Side-chain edits to a minibinder against a probable L-asparaginase from Deinococcus radiodurans

The site on the probable L-asparaginase (ansA) of Deinococcus radiodurans posed a problem of mixed chemistry. A binder had to cover nonpolar proline, phenylalanine, leucine and valine side chains while accommodating the charged residues and loop backbone among them.

Target sequence: MPASLPRLALIHTGGTIASRPSPDGRGLTPQTPPALPGLEGVQVSEHQPFNLPSPHVTPAHMQQLAHLIEQLAGGHDAVVVTHGTDTLEETAFFLHLCLPAGLPVVLTGSMRHAEEVSWDGPGNLLDAAQVALCPQTAGRGPLVVFGGDIFDARTVTKVHTSAVDAFGGYPGPIGRIDRTAAGPQVHYFARPEPRPTFRPVTLERRVEILYAYAGWQGEGYAGALERADGLVIAALGTGNLPPELLPLIAATDKPVVLATRTHAGPILPVYGYAGGGATLVEAGAIPASFLNAHKARLLLLVLLNLGASREDIRRVFTQGVF

Starting binder, 80 residues: SKVTIELRVDSPEEARKILWEIIFLAYKYGAEVEFYIRNGKVTFTIEVNDPEEAERIAEEIKKLAEELGLKVEVEVREKE

The predicted pose of the binder on its target:
Amino acid sequence: MPASLPRLALIHTGGTIASRPSPDGRGLTPQTPPALPGLEGVQVSEHQPFNLPSPHVTPAHMQQLAHLIEQLAGGHDAVVVTHGTDTLEETAFFLHLCLPAGLPVVLTGSMRHAEEVSWDGPGNLLDAAQVALCPQTAGRGPLVVFGGDIFDARTVTKVHTSAVDAFGGYPGPIGRIDRTAAGPQVHYFARPEPRPTFRPVTLERRVEILYAYAGWQGEGYAGALERADGLVIAALGTGNLPPELLPLIAATDKPVVLATRTHAGPILPVYGYAGGGATLVEAGAIPASFLNAHKARLLLLVLLNLGASREDIRRVFTQGVF
Amino acid sequence: SKVTIELRVDSPEEARKILWEIIFLAYKYGAEVEFYIRNGKVTFTIEVNDPEEAERIAEEIKKLAEELGLKVEVEVREKE
Repeated sequence: MPASLPRLALIHTGGTIASRPSPDGRGLTPQTPPALPGLEGVQVSEHQPFNLPSPHVTPAHMQQLAHLIEQLAGGHDAVVVTHGTDTLEETAFFLHLCLPAGLPVVLTGSMRHAEEVSWDGPGNLLDAAQVALCPQTAGRGPLVVFGGDIFDARTVTKVHTSAVDAFGGYPGPIGRIDRTAAGPQVHYFARPEPRPTFRPVTLERRVEILYAYAGWQGEGYAGALERADGLVIAALGTGNLPPELLPLIAATDKPVVLATRTHAGPILPVYGYAGGGATLVEAGAIPASFLNAHKARLLLLVLLNLGASREDIRRVFTQGVF
Repeated sequence: SKVTIELRVDSPEEARKILWEIIFLAYKYGAEVEFYIRNGKVTFTIEVNDPEEAERIAEEIKKLAEELGLKVEVEVREKE
């Protein structure tokens, strides 16, 4: 029985991979989406819901992208998304939360533009497509592919501003794609995990992030709390704050989520001094588990828009239900 | 082969009363879960690989619905 060709949806959203130096010398500007290098035996459809540098991407754009992917799911075997690298990890995590795991979705971008020597766009794009079409990718939810590494959307982060291998995260990639004489080989180091799909109708709730530092006494906390439906604090180490924050956190029933400004590792609420993580959790703060501050913000935003109680939010974060 | 549990709830208002408990129950069993609104009703779909687990999940859902005073329809189907 003749098999139909695999059907790949290629969705362009912008970034350096879709940018060129402007003719007037003012730097990189958005241009034509990159071409997919030759991929034999695959039907490719192309889509461009927006063309933005990643600093201009918002959760509303991420939701628009999720809706487009769901519309395309019935007609495609896999999706590849090109995206600017500064917020790629946030879009990946939003899609992880809001799309079912069945349809492969792979996000990628580039650190170099098309006029640079050894630019990384074509390789990343071809790798993303081949990973997305690989049978072992099914059921893993959205992934990030960059420099031959395959990353989980929950943990991937940009760890360097300019290096071609700019993406990492703790504990690291969950797989690789390598090219051999027999073709591409995709290897995964972990099995897929079941998870809920969250489907907020709107994203009108507001979540703000505060950043802790040596000598911080809570400057900006009251204003942020007033404007927001919930807060994330990028706290010190395992989730510790200056003592001034303890009574402030105790005084609100709005969710306050503790992430860490540390590059890796979970919140471990073990310190009992005033403002130590144990005292903050006792006062009602919610540990972010292993999520960094901007991913914790997206999860909190989604949960608030679903009408989750503070206790439901705490259970999702602490039990890792994402 | 996968087994699907469908839970149908009469309105979004009633669904909100059980939503998070269904999500946490599915997580306890390592099951995929999603929900949709259709014709004013809400359907939760939970997928597992084990028919015995599906039966246990369905029974726990019925108990939760009774505790919350909700009238629900629960159906277990095998995919082919």

All structures and effects described here were computed by a predictive model, and none was measured.

The starting binder met the target through its first helix (Trp20, Glu21, Ile23, Phe24, Tyr27) and second strand (Glu32, Val33, Glu34). Each variant was made from the best design so far, called the working design, and all edits refer to the binder.

(1) Ala15Leu/Phe35Leu/Val42Ile changed two residues without steady target contacts, along with Phe35, which grazed target Thr197, Arg199 and Leu306. In this model, the edits appeared to leave the binder far worse at binding. No reliable complex emerged, and the loss could not be assigned to any one edit.

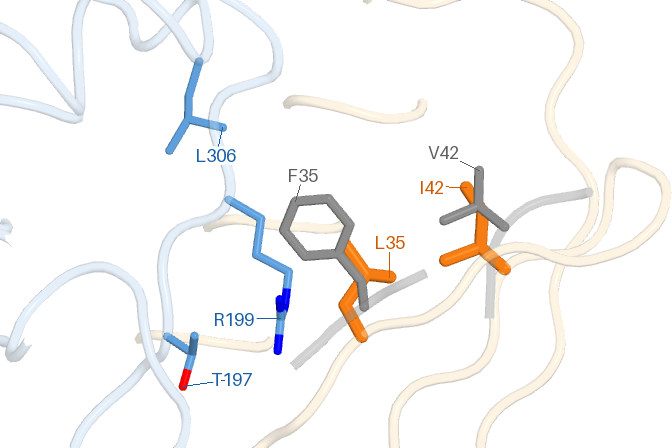
Phe35Leu and Val42Ile, with old side chains in gray, new ones in orange, and target Thr197, Arg199 and Leu306 in blue. Each close-up shows one of several predicted models, with close polar atoms joined by dashes; the description keeps to bonds found in a majority of the models.

(2) Glu32Lys reversed the charge of a second-strand residue that rested against target Pro194. With it in place, the binder was predicted to underperform the working design. Its placement became uncertain, possibly because a positive charge suited this arginine-bearing site less well.

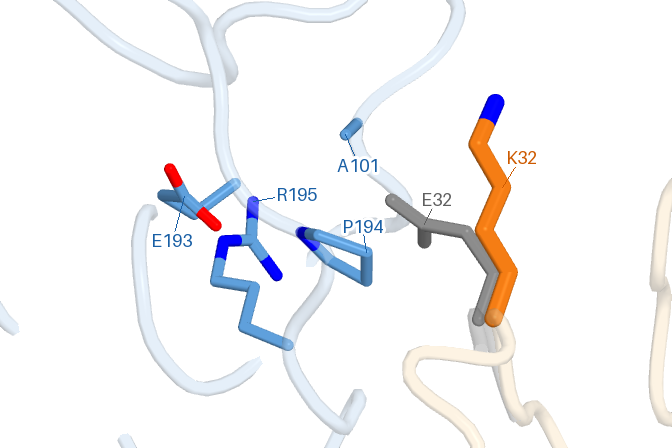
Glu32Lys with target Ala101, Glu193, Pro194 and Arg195.

(3) Ile23Leu/Phe24Tyr/Tyr27Met altered three helix residues. Ile23 had touched target Pro196, Phe24 had covered target Arg315, Val316 and Val321, and Tyr27 had met Val321 while hydrogen-bonding to the backbone of target Gln319. The modelled variant looked like a far worse binder than the working design. No dependable pose was found, suggesting that this helix face relied on side-chain shape as well as hydrophobicity.

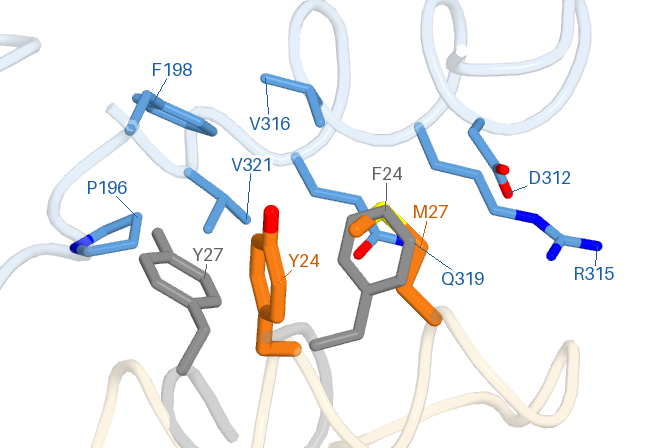
Phe24Tyr and Tyr27Met with target residues including Pro196, Arg315, Val316, Gln319 and Val321.

(4) Ile23Phe/Phe35Val enlarged the residue on target Pro196 and shrank the one brushing target Thr197, Arg199 and Leu306. This form was predicted to grip the target far less tightly. The model could not place it with confidence. A ring at position 23 may have crowded the target loop, although that edit was not isolated.

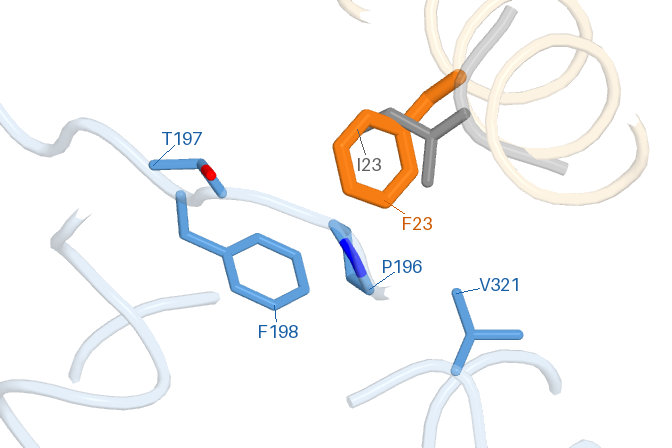
Ile23Phe with target Pro196, Thr197, Phe198 and Val321.

(5) Glu6Thr/Tyr27Trp changed a first-strand residue with no steady target contact and the tyrosine that engaged target Gln319 and Val321. Predicted binding was higher, and this became the working design. Trp27 gave up the hydrogen bond but lay against target Pro196, Gly320 and Val321, while Thr6 stayed off the target. The broader indole ring, bridging two target loops, was the likelier source of the gain.

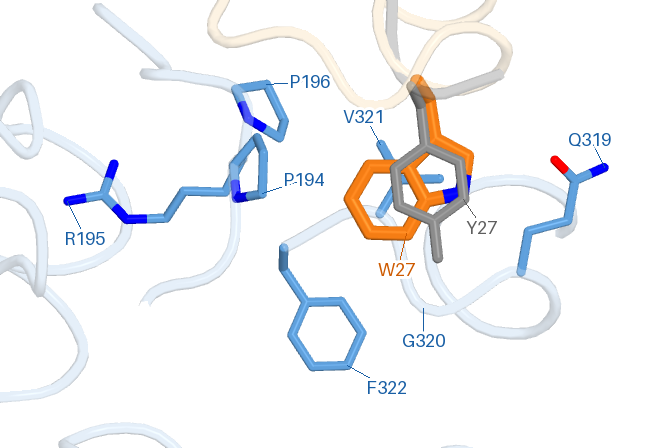
Tyr27Trp with target residues including Pro196, Gln319, Gly320 and Val321.

(6) Val42Ile lengthened a third-strand side chain that lacked lasting target contact. By the model's reckoning, the variant was about as good a binder as the working design, and it was not kept. Ile42 also stayed off the target. Binder Arg16 gained contact with target Gly307, perhaps offsetting three losses: the Glu21 salt bridge to target Arg315, Ile23 packing against target Phe198, and the Phe35 backbone hydrogen bond to target Arg199.

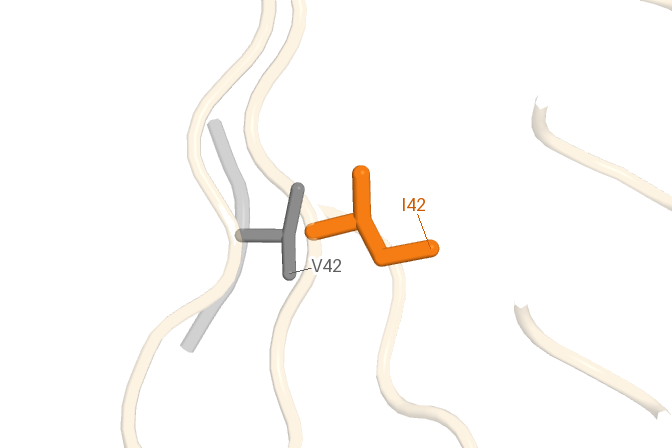
Val42Ile, with no target residue close enough to draw.

(7) Thr6Glu/Ile23Tyr/Phe24Leu reverted the noncontacting position 6 and replaced two helix residues. Ile23 had touched target Pro196 and Phe198, and Phe24 had touched target Asp312, Arg315, Val316 and Val321. In this model, the edits appeared to leave the binder far worse at binding. The bound arrangement was unresolved, but excess bulk at 23 or the missing ring at 24 could have spoiled the fit.

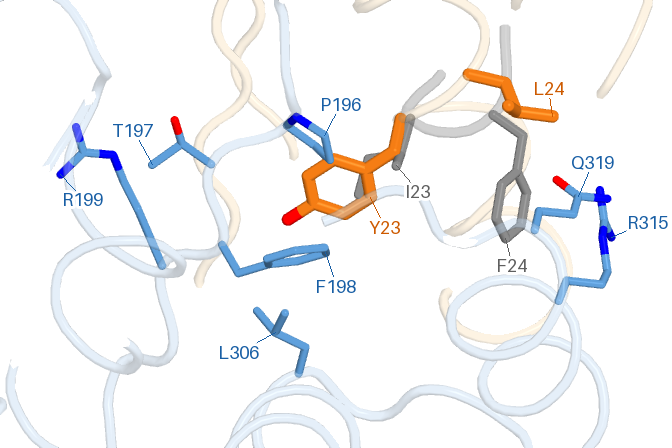
Ile23Tyr and Phe24Leu with target residues including Pro196, Phe198 and Arg315.

(8) Trp20Leu/Glu32Leu replaced the tryptophan nestled among target Phe198, Leu303, Leu306, Ala308, Asp312 and Val316, and the glutamate beside target Pro194. With both in place, the binder was predicted to fall far short of the working design. No trustworthy pose resulted. Leucine probably could not fill the space left by the indole, though the lost charge may also have mattered.

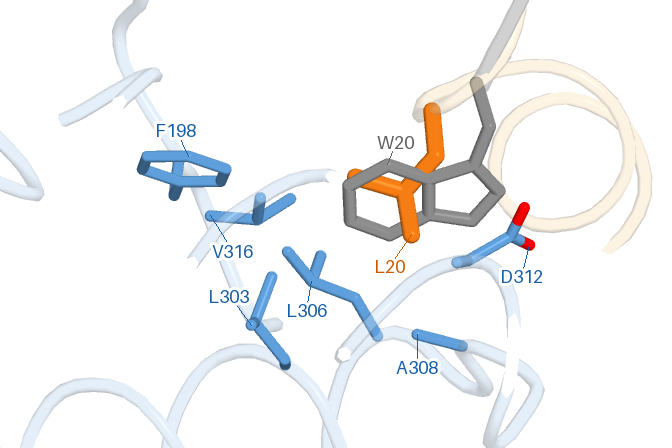
Trp20Leu with target Phe198, Leu303, Leu306, Ala308, Asp312 and Val316.

(9) Trp27Tyr/Thr45Trp/Glu47Arg removed the indole from target Pro196, Gly320 and Val321 and changed two noncontacting third-strand residues. The variant looked, in the model, like a worse binder than the working design. Tyr27 recovered its hydrogen bond to target Gln319 but packed only against Val321. Binder Arg16 gained a hydrogen bond to the backbone of target Gly307, while binder Ile23, Phe24 and Phe35 each lost some packing. This fitted a preference for tryptophan at 27 without isolating it.

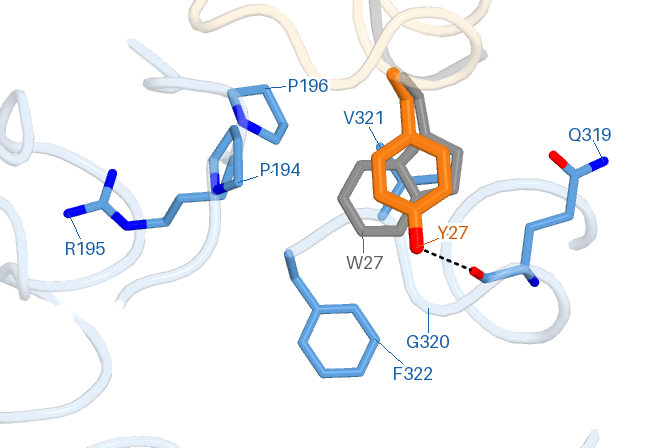
Trp27Tyr with target residues including Pro196, Gln319, Gly320 and Val321.

(10) Thr6Glu/Ile23Leu/Phe24Tyr reverted position 6, moved the branch point of the residue on target Pro196 and Phe198, and added a hydroxyl to the ring on target Asp312, Arg315, Val316 and Val321. This form was predicted to hold the target far less tightly. It had no well-defined pose. The two helix edits were shared with variant 3, suggesting that at least one was poorly tolerated despite being conservative.

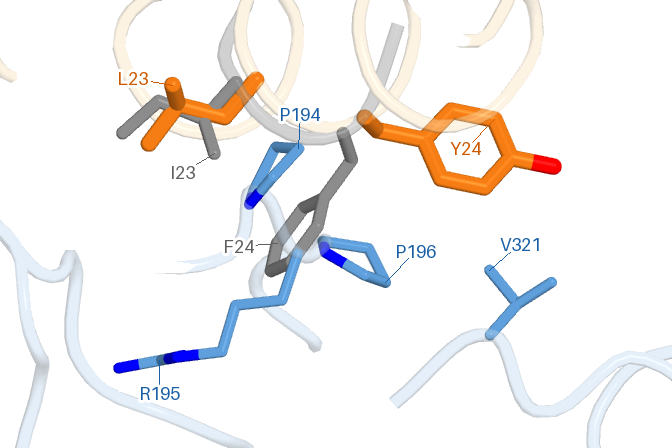
Phe24Tyr and Ile23Leu, with the old binder laid onto the new pose, near target Pro194, Arg195, Pro196 and Val321.

(11) Leu7Phe/Val42Ile/Thr45Trp enlarged three strand residues, none in steady contact with the target. Computed binding was higher, and all three edits were carried forward. The new side chains also stayed off the target, while binder Glu34 gained packing against target Pro100 and Glu21 lost its salt bridge to target Arg315. These contacts did not clearly explain the gain, which may have arisen through the binder's own fold.

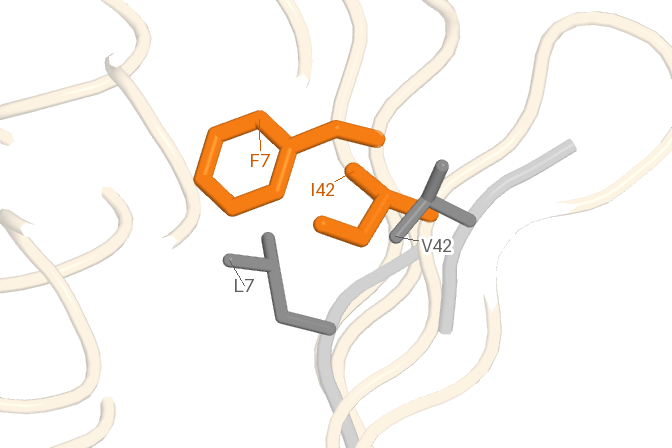
Leu7Phe and Val42Ile, with the old binder laid onto the new pose and no target residue near enough to draw.

(12) Phe24Tyr/Ala31Arg changed the ring lying on target Asp312, Arg315 and Val316, and a loop alanine that just reached target Pro194. By the model's reckoning, the variant was a far weaker binder than the working design. No reliable complex was obtained. Every variant containing Tyr24 had fared badly, plausibly because burying an unpaired hydroxyl is costly, but other edits always accompanied it.

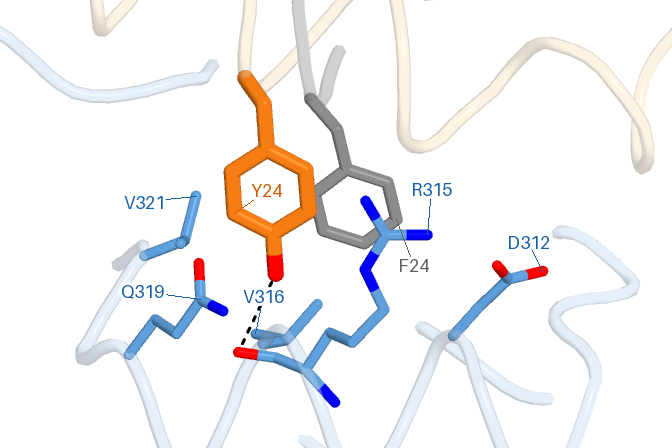
Phe24Tyr with target Asp312, Arg315, Val316, Gln319 and Val321.

(13) Ile42Val/Glu47Arg/Asn49Trp altered two third-strand residues and a loop residue, all without steady target contacts. In this model, the edits appeared to leave the binder far worse at binding. Its position on the target was uncertain, so contacts offered no explanation.

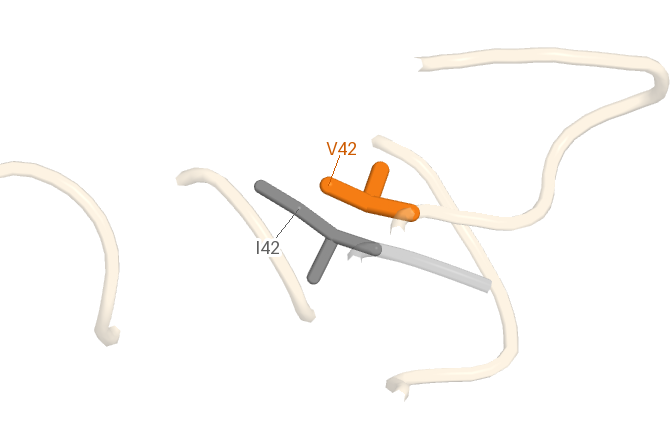
Ile42Val, with the old binder laid onto the new pose and no target residue within drawing range.

(14) Glu34Gln/Ile42Val/Glu73Thr neutralized the glutamate that touched target Pro100 and formed a salt bridge with target Arg199, and changed two noncontacting residues. This form was predicted to grip slightly more tightly and became the working design. Gln34 hydrogen-bonded to Arg199 and lay against target Pro100 and Thr197, while binder Glu32 lost contact with target Pro194. An amide thus seemed able to replace the charge pair, though the gain could not be credited to it alone.

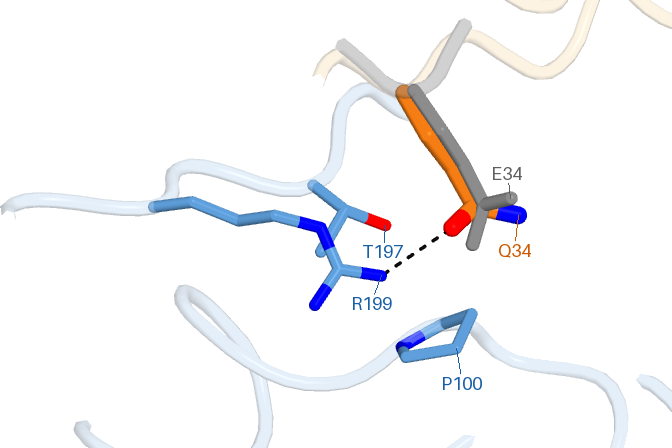
Glu34Gln with target Pro100, Thr197 and Arg199.

(15) Arg8Lys/Thr43Val/Glu47Arg changed three strand residues that had no lasting contact with the target. With these in place, the modelled binder probably underperformed the working design, which was retained. No new contacts accounted for this. Glu47Arg had also appeared in variants 9 and 13, making that charge reversal a suspect.

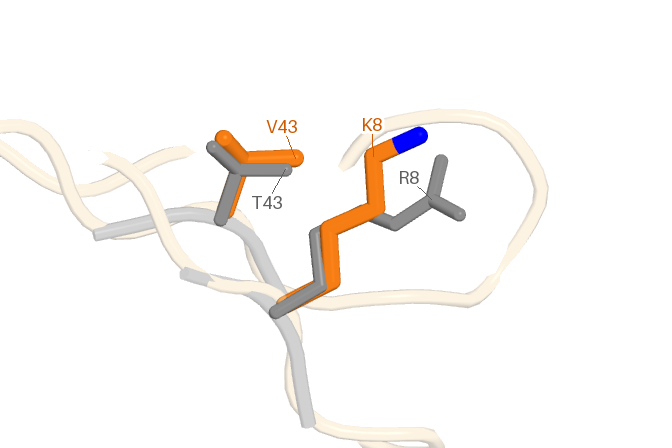
Arg8Lys and Thr43Val, with no target residue close enough to draw.

(16) Glu21Asp/Phe35Asp shortened a glutamate that by now only grazed target Arg315. It also replaced a phenylalanine whose ring met target Phe198 and Leu306 and whose backbone hydrogen-bonded to target Arg199. By the model's reckoning, the variant was a slightly stronger binder than the working design, and both edits were kept. Asp21 made no steady contact, and Asp35 retained only the backbone hydrogen bond. The ring therefore seemed dispensable here, and a negative charge near Arg199 may have helped.

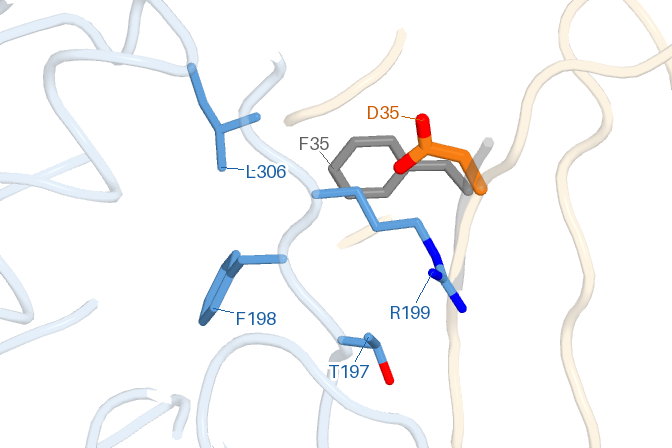
Phe35Asp with target Thr197, Phe198, Arg199 and Leu306.

Variant 16 was the best design overall, with a confidently modelled interface and far better predicted binding than the start. It carried Glu6Thr/Leu7Phe/Glu21Asp/Tyr27Trp/Glu34Gln/Phe35Asp/Thr45Trp/Glu73Thr.

Final sequence: SKVTITFRVDSPEEARKILWDIIFLAWKYGAEVQDYIRNGKVTFWIEVNDPEEAERIAEEIKKLAEELGLKVTVEVREKE

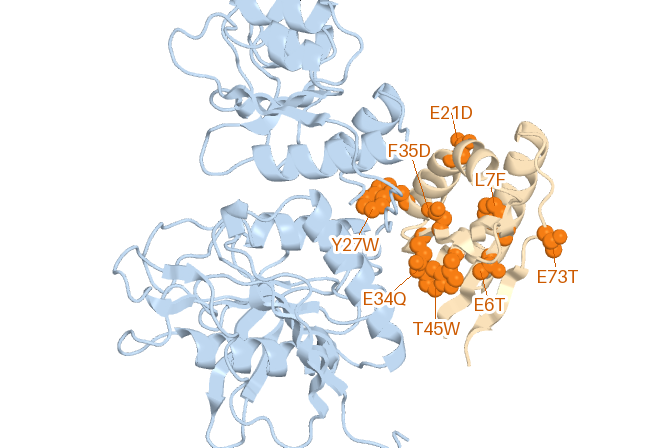
The final complex, with the target in pale blue, the binder in pale orange, and side chains that differ from the start as orange spheres.

The predictions favored a closely fitted hydrophobic face on the binder's first helix. Trp20 filled the patch around target Phe198, Leu303, Leu306 and Ala308, and the branched Ile23 sat on target Pro196 and Phe198. The unsubstituted ring of Phe24 covered target Asp312, Arg315, Val316 and Val321, while Trp27 spanned target Pro196, Gly320 and Val321.

On the second strand, they favored backbone hydrogen bonds from Val33 to target Thr197 and from residue 35 to target Arg199. Glutamine at 34 offered that arginine a polar partner, and aspartate was acceptable at 35. The predictions disfavored variants that replaced Trp20, Ile23 or Phe24, even those using similar residues, and variants with a positive charge at 32 or, less certainly, 47. Of these unfavorable edits, only Glu32Lys was tested alone.